# Galectin Meets a Nanobody: Reading an Interface One Mutation at a Time

What is the target? It is a galectin from Amniota, and the chain shown may be a single domain of it. Galectins are best known as proteins that bind β-galactoside sugars. The binder is a nanobody, a single antibody domain of 112 residues that reaches its target mainly through three loops, CDR1, CDR2 and CDR3.

Target sequence: CSQNWTAPPFCNQGQRPHPASLSLISFISFNSLSACFFSLFPRFHINLKAGQDIALHINPRGQEQIVVRNSFLNGSWGPEERELPFNPFQPGQYFELSIRCGNHRFKVYVNGQPFFNYAHRYRNFPQIDTLQIDGDVVLSYIQC

Starting binder sequence: EVQLVESGGGLVQAGGSLRLSCVASGIISDDATLAWYRQPPGNERDWVATIDDEDIEYADSVKGRFTVSRDNAKNTLYLQMNSLEPEDTATYYCWDEDNAIWGQGTLVTVSS

A model of the two together, with the target as the first chain:
């Protein structure tokens, strides 16, 4: 599941962001994801989906200095998770977000260091087949 | 309420070793994600190492020199620091990701 959105594989200085709104990417099975983002004012979300269920919803909110995580299962949202060891999202900077699917949890990294974990609520996580990215962000690179 | 208390910091010469401990006052599940961070004087906290029931991971700057481990029966997280360098001088904090709790920190000073 590799997709190059007309940019090189690195989030680096000198890369001009490409306009993007909704990005929807399908894959046979989810194992890992790395993506490079740029935003002047980060407010966007990333969904890992299986059908109508959202196994992991990641919603950075730069103005509020929080990153909300949740799941949408069987038609309803669960409890939100908001706690972080640090806030990596600075306006106008590139960042690389990586998500690995472990046996008990998603492991999420930013710029190569651990960011947060998210215990599986959607137990059939090998059935995750869709990535959705939307909001005030430009996606410059993605690799699955 | 879970509280985390670090100990074992102190002054050590370059090339020396220290072992830090982080003791939890409440129950920490066997699959919890626990980590060490450090804050050099005048700088932000930097990630050092993370341990859970599946993986152990280290920052590149400490890989090969530091070893994290846990003793679930004692609710204790350890950091064995070998081949210490002056750049390792920092206040070391333990972090319980599941409960989103920081310890109070223990100071390590490495003299040249």
């Amino acid at each position: 599941c590799s997709q190059n959105w007309t940019a090189p594989p690195f989030c680096n200085q000198g890369q001009r962001p490409h306009p993007a709104s909704l990005s929807l990417i399908s894959f046979i099975s989810f194992n890992s994801l790395s993506a490079c983002f740029f935003s002047l004012f980060p407010r966007f979300h990333i969904n890992l989906k299986a059908g109508q269920d959202i196994a992991l919803h990641i919603n950075p909110r730069g103005q509020e200095q929080i990153v909300v995580r949740n799941s949408f299962l069987n038609g309803s949202w669960g409890p939100e998770e908001r706690e972080l060891p640090f806030n990596p999202f600075q306006p106008g900077q590139y960042f690389e977000l990586s998500i690995r699917c472990g046996n008990h949890r998603f492991k999420v990294y930013v710029n190569g260091q651990p960011f947060f974990n998210y215990a599986h609520r959607y137990r059939n996580f090998p059935q995750i087949d869709t990535l959705q990215i939307d909001g005030d962000v430009v996606l410059s690179y993605i690799q699955c | 309420e879970v509280q985390l208390v670090e100990s074992g910091g102190g002054l050590v010469q370059a090339g020396g070793s220290l072992r830090l401990s982080c003791v939890a006052s409440g129950i920490i599940s066997d699959d919890a994600t626990l980590a060490w961070y450090r804050q050099p004087p005048g700088n932000e906290r930097d990630w050092v190492a993370t341990i859970d029931d599946e993986d152990i991971e280290y920052a590149d700057s400490v890989k090969g020199r530091f070893t994290v481990s846990r003793d679930n029966a004692k609710n204790t997280l350890y950091l064995q620091m070998n081949s210490l360098e002056p750049e390792d001088t920092a206040t070391y904090y333990c972090w319980d990701e599941d409960n989103a709790i920081w310890g109070q920190g223990t100071l390590v000073t490495v003299s040249s």

Residues are numbered sequentially along each chain, not by an antibody scheme.

What does the site look like? Much of it lies on strands. One part is rich in positive charge, with target residues R100, R105 and K107 beside Y109. Another is flatter and less polar, running through Q113, P114, F115, F116 and N117. Loops add E83, L84, P85, F86 and H104.

How does the starting binder meet it? Its CDR2 carries a run of acids, D52, D53, E54, D55 and E57, facing the basic patch. Its CDR3 places W95 on the target's P85 and E97 by F116 and N117. In CDR1, the backbone of D31 hydrogen-bonds to R105, and T33 hydrogen-bonds to N117.

Structures and outcomes here are all computed, not measured, and any of them may be mistaken. Each mutant is compared with the best design so far, which at first is the starting binder.

## 1. D53N

Q: Binder residue D53 sits in CDR2 and forms a salt bridge with the target's R105. What happens when D53N keeps nearly the same size but removes the negative charge?

A: The mutant underperforms the best design so far in silico, so D53 stays. The model does not place N53 with any confidence, so its new contacts cannot be read. A likely reason is the lost charge: asparagine is polar, but it cannot form a salt bridge with an arginine.

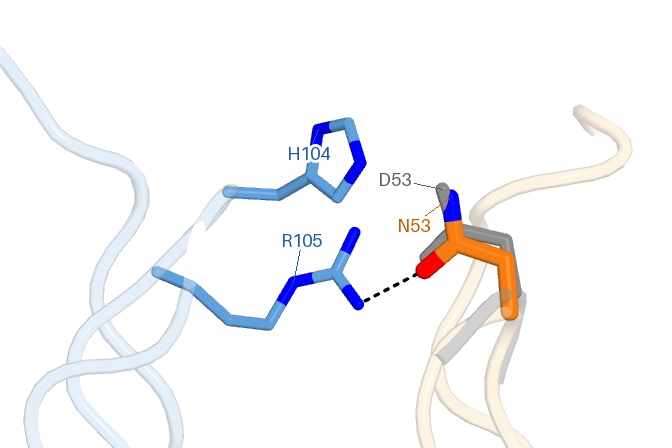
D53N on the binder, with the old side chain in gray, the new one in orange and the target's H104 and R105 in blue. Here and below, any dashes link polar atoms that lie close in one sampled model; the discussion ignores those that don't recur across predictions.

## 2. T50N

Q: T50, also in CDR2, makes only slight contact with the target's P114. Does T50N, a somewhat larger polar side chain, change much?

A: The mutant performs about level with the best design so far in silico, and T50 is kept. N50 does rest more fully against P114. Yet the extra contact brings no clear predicted gain, perhaps because a polar amide has little to offer a proline.

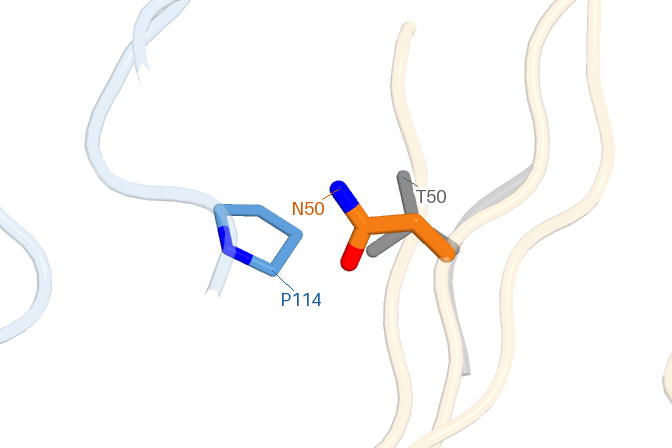
T50N on the binder, beside P114 of the target.

## 3. E97Q

Q: In CDR3, E97 lies against the target's F116 and N117, and its side chain hydrogen-bonds to the backbone of N117. Glutamine is almost the same size and can also hydrogen-bond. Is E97Q a harmless swap?

A: In silico, the mutant underperforms by a wide margin, and E97 remains. The model offers no reliable position for Q97. Since size barely changes, the missing negative charge is the natural suspect. Still, E97 has no salt bridge in the model, so the contacts alone do not explain so large a drop.

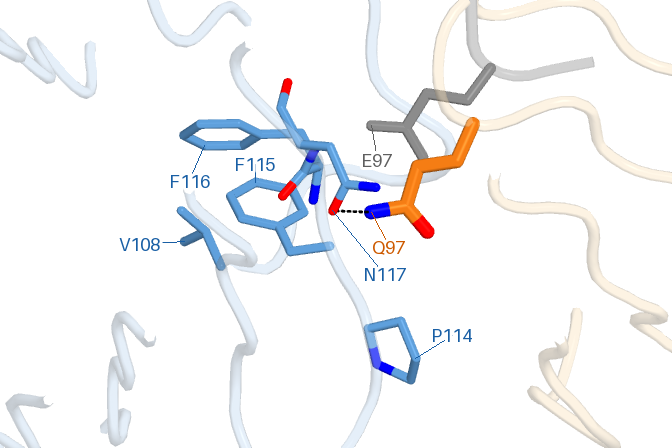
E97Q on the binder, with V108, P114, F115, F116 and N117 of the target.

## 4. D31E + E57L

Q: Two mutations arrive together. In CDR1, D31 hydrogen-bonds to R105 through its backbone. In CDR2, E57 forms a salt bridge with R100 and both hydrogen-bonds to and packs against Y109. What follows from D31E, which lengthens an acid, combined with E57L, which trades an acid for a greasy side chain?

A: This mutant outperforms the best design so far in silico by a wide margin and takes its place. E31 now lies against H104, while L57 covers Y109 and P114. There are losses too: E54 no longer touches N103. One plausible reason is that leucine suits the nonpolar surface of the proline and the tyrosine ring. But the two mutations came as a pair, so neither can claim the gain.

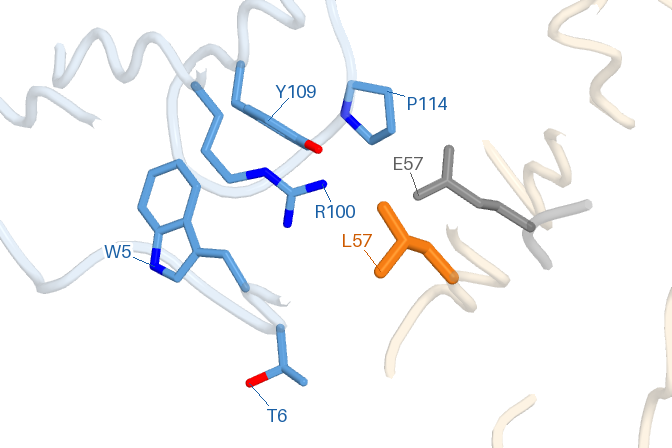
E57L on the binder, with W5, T6, R100, Y109 and P114 of the target.

## 5. L57F

Q: L57 now packs against the target's Y109 and P114. Would L57F, with a larger aromatic ring, cover them better?

A: It underperforms far below the best design so far in silico, and L57 is retained. F57 touches the same two residues, so its own contacts do not reveal the problem. The changes lie nearby: D52 loses its salt bridge with R105 and D55 loses its one with K107, while D53 gains one with K107. Perhaps the bulkier ring disturbs the neighbouring acids.

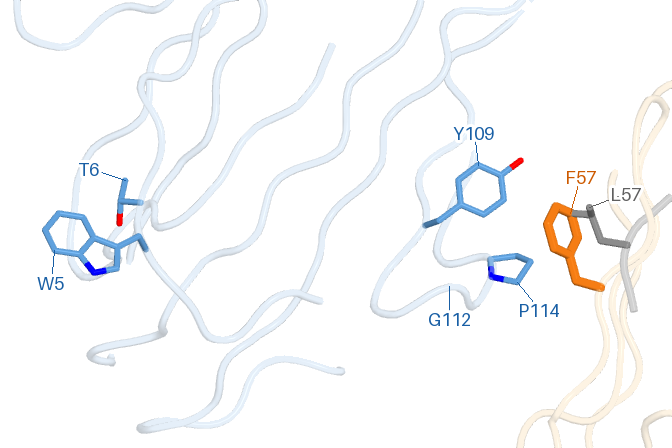
L57F on the binder, with W5, T6, Y109, G112 and P114 of the target.

## 6. E54Q + E97L

Q: Here E54, in a salt bridge with K107, becomes glutamine. At the same time E97, which contacts F116 and hydrogen-bonds to the backbone of N117, becomes leucine. Can E54Q + E97L hold the interface with less charge?

A: In silico the mutant falls far short of the best design so far, which is left unchanged. Q54 hydrogen-bonds to R100, and L97 packs on P114 and F116 but loses N117. Salt bridges also shift among the neighbouring acids. Removing two negative charges beside a basic target site probably costs something, though this pair cannot say how much each mutation contributes.

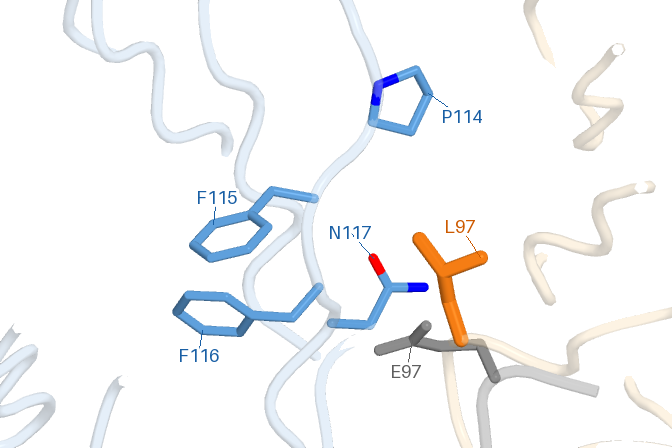
E97L on the binder, with P114, F115, F116 and N117 of the target.

## 7. D55E + E97H

Q: D55 forms salt bridges with R100 and K107, and E97 keeps its contacts with F116 and N117. What does D55E + E97H do, lengthening one acid and replacing the other with a ring?

A: The mutant underperforms in silico, and neither mutation is carried forward. E55 keeps both salt bridges and adds contact with Y109, including a hydrogen bond. H97 reaches only P114, giving up F116 and N117. The loss at position 97 may outweigh the gain at 55, but a pair cannot prove it.

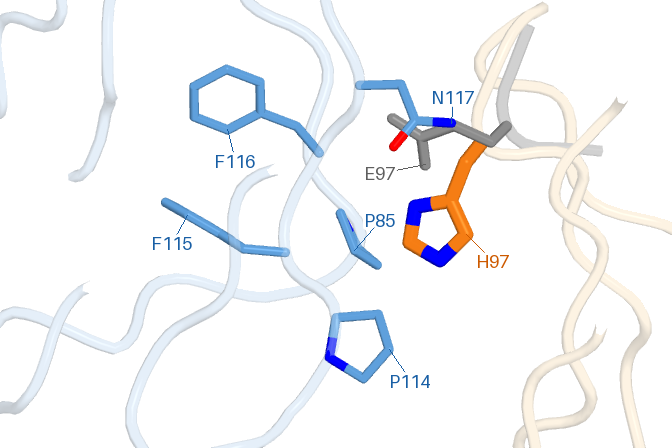
E97H on the binder, with P85, P114, F115, F116 and N117 of the target.

## 8. D55E

Q: What if D55E is tried alone, with E97 left in place? The starting point is again D55, bridging R100 and K107.

A: Now the mutant outperforms the best design so far in silico and replaces it. E55 keeps its salt bridge with K107 and both hydrogen-bonds to and packs on Y109, though the one with R100 is not seen here. Elsewhere, E31 gains a hydrogen bond to H104. The longer acid probably helps by keeping its charge while reaching the tyrosine. Set beside the previous mutant, this result also points to E97H as the harmful partner.

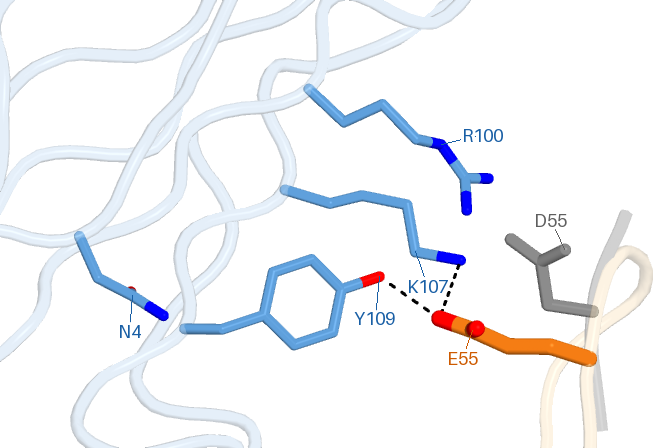
D55E on the binder, with N4, R100, K107 and Y109 of the target.

## 9. E55F

Q: E55 now serves both K107, by charge, and Y109, by contact. Could E55F do better by putting a ring beside the tyrosine?

A: It underperforms badly in silico, and E55 stays. The model cannot settle on a position for F55. Phenylalanine might suit Y109, but it has no charge to offer K107, which is the likely cost.

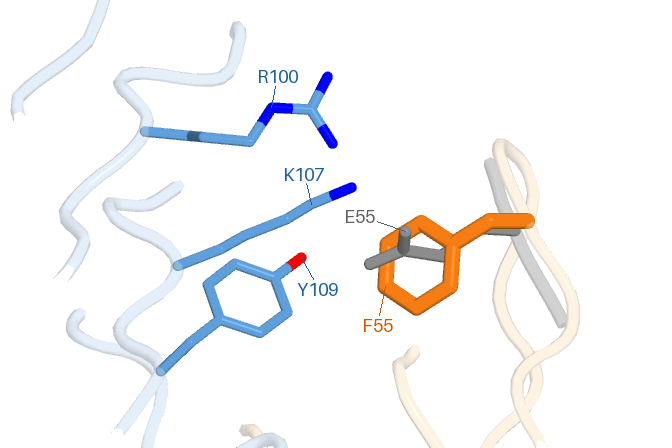
E55F on the binder, with R100, K107 and Y109 of the target.

## 10. D52H + E97I

Q: D52 forms salt bridges with R105 and K107, while E97 holds F116 and N117. What becomes of the interface under D52H + E97I?

A: The mutant is predicted to be much weaker, underperforming the best design so far, which stands. Neither new side chain is placed with confidence. Both mutations remove an acid, and histidine is a poor match for two basic residues. The shares of blame remain unknown.

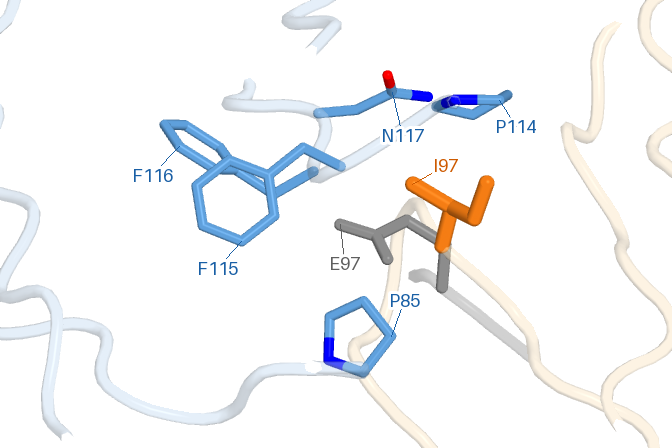
E97I on the binder, with P85, P114, F115, F116 and N117 of the target.

## 11. A100L

Q: A100, a small residue in CDR3, packs against the target's E83. Does A100L gain from a larger side chain?

A: No gain appears: the mutant underperforms in silico, and A100 is kept. L100 still packs on E83, so the listed contacts do not explain the result. Greasy bulk beside a charged glutamate may simply be a poor match.

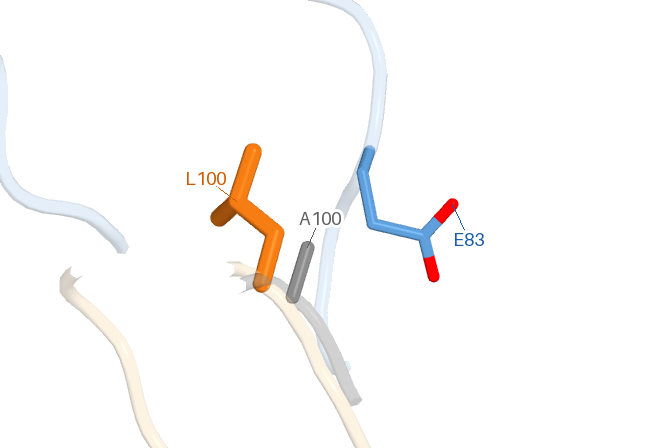
A100L on the binder, beside E83 of the target.

## 12. E31R

Q: E31 in CDR1 hydrogen-bonds to the target's H104. R105 is close by, so what should we expect of E31R, which reverses the charge?

A: The mutant outperforms the best design so far in silico and becomes the new one. R31 packs on H104, and its backbone hydrogen-bonds to R105. Charge alone would not have favoured this. The long side chain may offer H104 more surface, while the backbone bond does not depend on the side chain's charge.

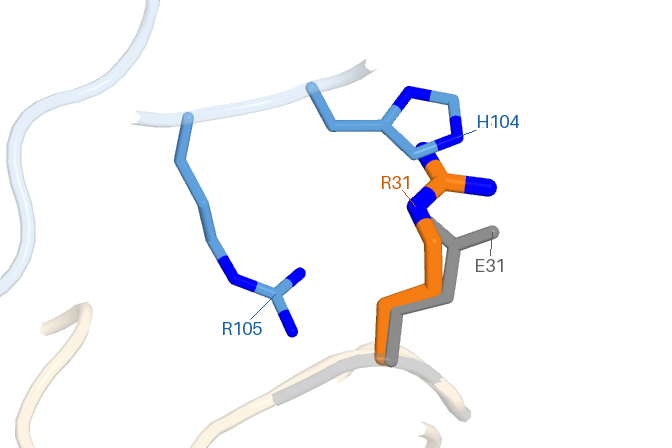
E31R on the binder, with H104 and R105 of the target.

## 13. T50I + L57W

Q: T50 and L57 both pack on P114. Does T50I + L57W, which makes both side chains larger and greasier, strengthen that contact?

A: Far from it in silico: the mutant underperforms by a wide margin, and both original residues stay. The model commits to no position for I50 or W57. Too much bulk is a fair guess, and L57F also did poorly, but the pair does not show which mutation hurts more.

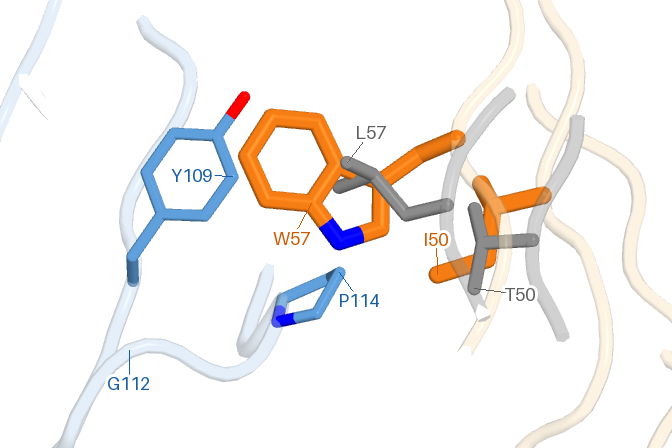
T50I and L57W on the binder, with Y109, G112 and P114 of the target.

## 14. E54K + W95Y

Q: E54 forms salt bridges with R100 and K107, and W95 in CDR3 packs on L84 and P85. What does E54K + W95Y do to these two regions?

A: The mutant underperforms heavily in silico, and the best design so far is unchanged. Neither K54 nor Y95 is placed reliably. Putting a lysine near R100 and K107 should bring repulsion where there was attraction. The effect of W95Y cannot be separated from it.

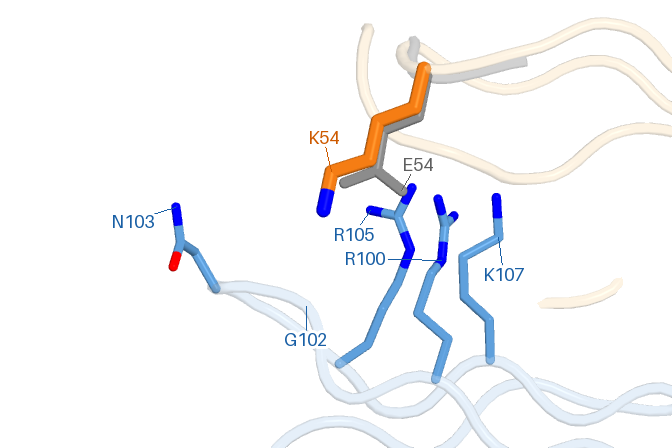
E54K on the binder, laid onto the earlier design's pose, with R100, G102, N103, R105 and K107 of the target.

## 15. W95K

Q: With E54 back in place, how does W95K alone fare, replacing the ring that packs on L84 and P85?

A: Again the mutant underperforms by far in silico, and W95 stays. K95 has no dependable position in the model. Lysine lacks the broad aromatic surface that tryptophan lays on a leucine and a proline, which probably accounts for the loss.

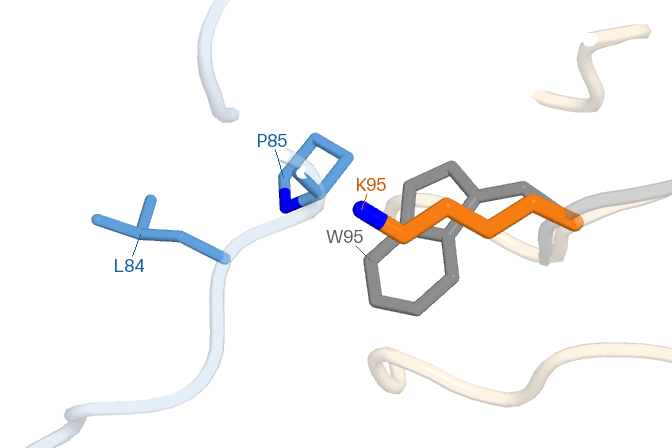
W95K on the binder, laid onto the earlier design's pose, with L84 and P85 of the target.

## The design that remains

The overall best is the starting binder carrying D31R + D55E + E57L. It outperforms the start by a wide margin in silico, and its interface is modelled with confidence.

Final binder sequence: EVQLVESGGGLVQAGGSLRLSCVASGIISDRATLAWYRQPPGNERDWVATIDDEEILYADSVKGRFTVSRDNAKNTLYLQMNSLEPEDTATYYCWDEDNAIWGQGTLVTVSS

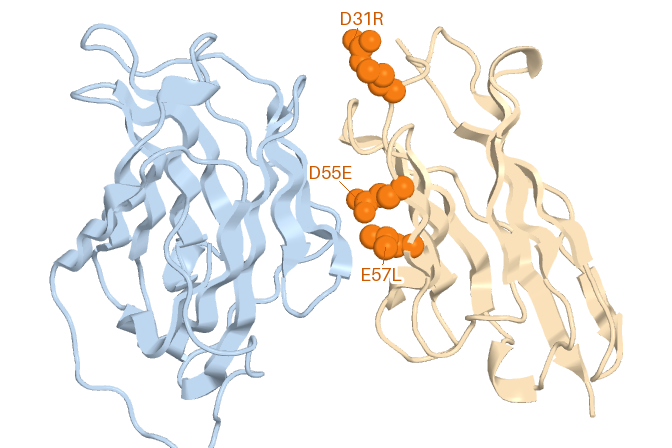
The whole final complex, with the target in pale blue, the binder in pale orange and the side chains that differ from the start as orange spheres.

## What this target wants from a binder

What do the predictions favor against the basic patch of R100, R105 and K107? Acids in CDR2. D53 is supported by a mutation tested alone. At position 55, glutamate is favored over aspartate, and phenylalanine does badly. D52 and E54 fit the same pattern, but they were changed only alongside other residues, so their evidence is weaker.

What suits P114 and Y109? Leucine at position 57, it seems, though it arrived with D31E and its own share of that gain is unknown. Phenylalanine there does much worse, and tryptophan fails in a pair. Position 50 tolerates asparagine without clear benefit.

What holds the CDR3 side? W95, with its broad ring on L84 and P85, should not become lysine. E97 should stay glutamate: glutamine alone does far worse, and every mutant carrying leucine, histidine or isoleucine there also loses, though always with a partner mutation. The contacts only partly explain why. A100 is better left small.

And CDR1? At position 31, arginine beside H104 is favored over glutamate, a reminder that a basic neighbourhood does not demand an acid at every position. Overall, the predictions advise keeping the acids that face the basic patch, matching greasy surface with side chains of moderate size, and avoiding added bulk where the fit already looks good.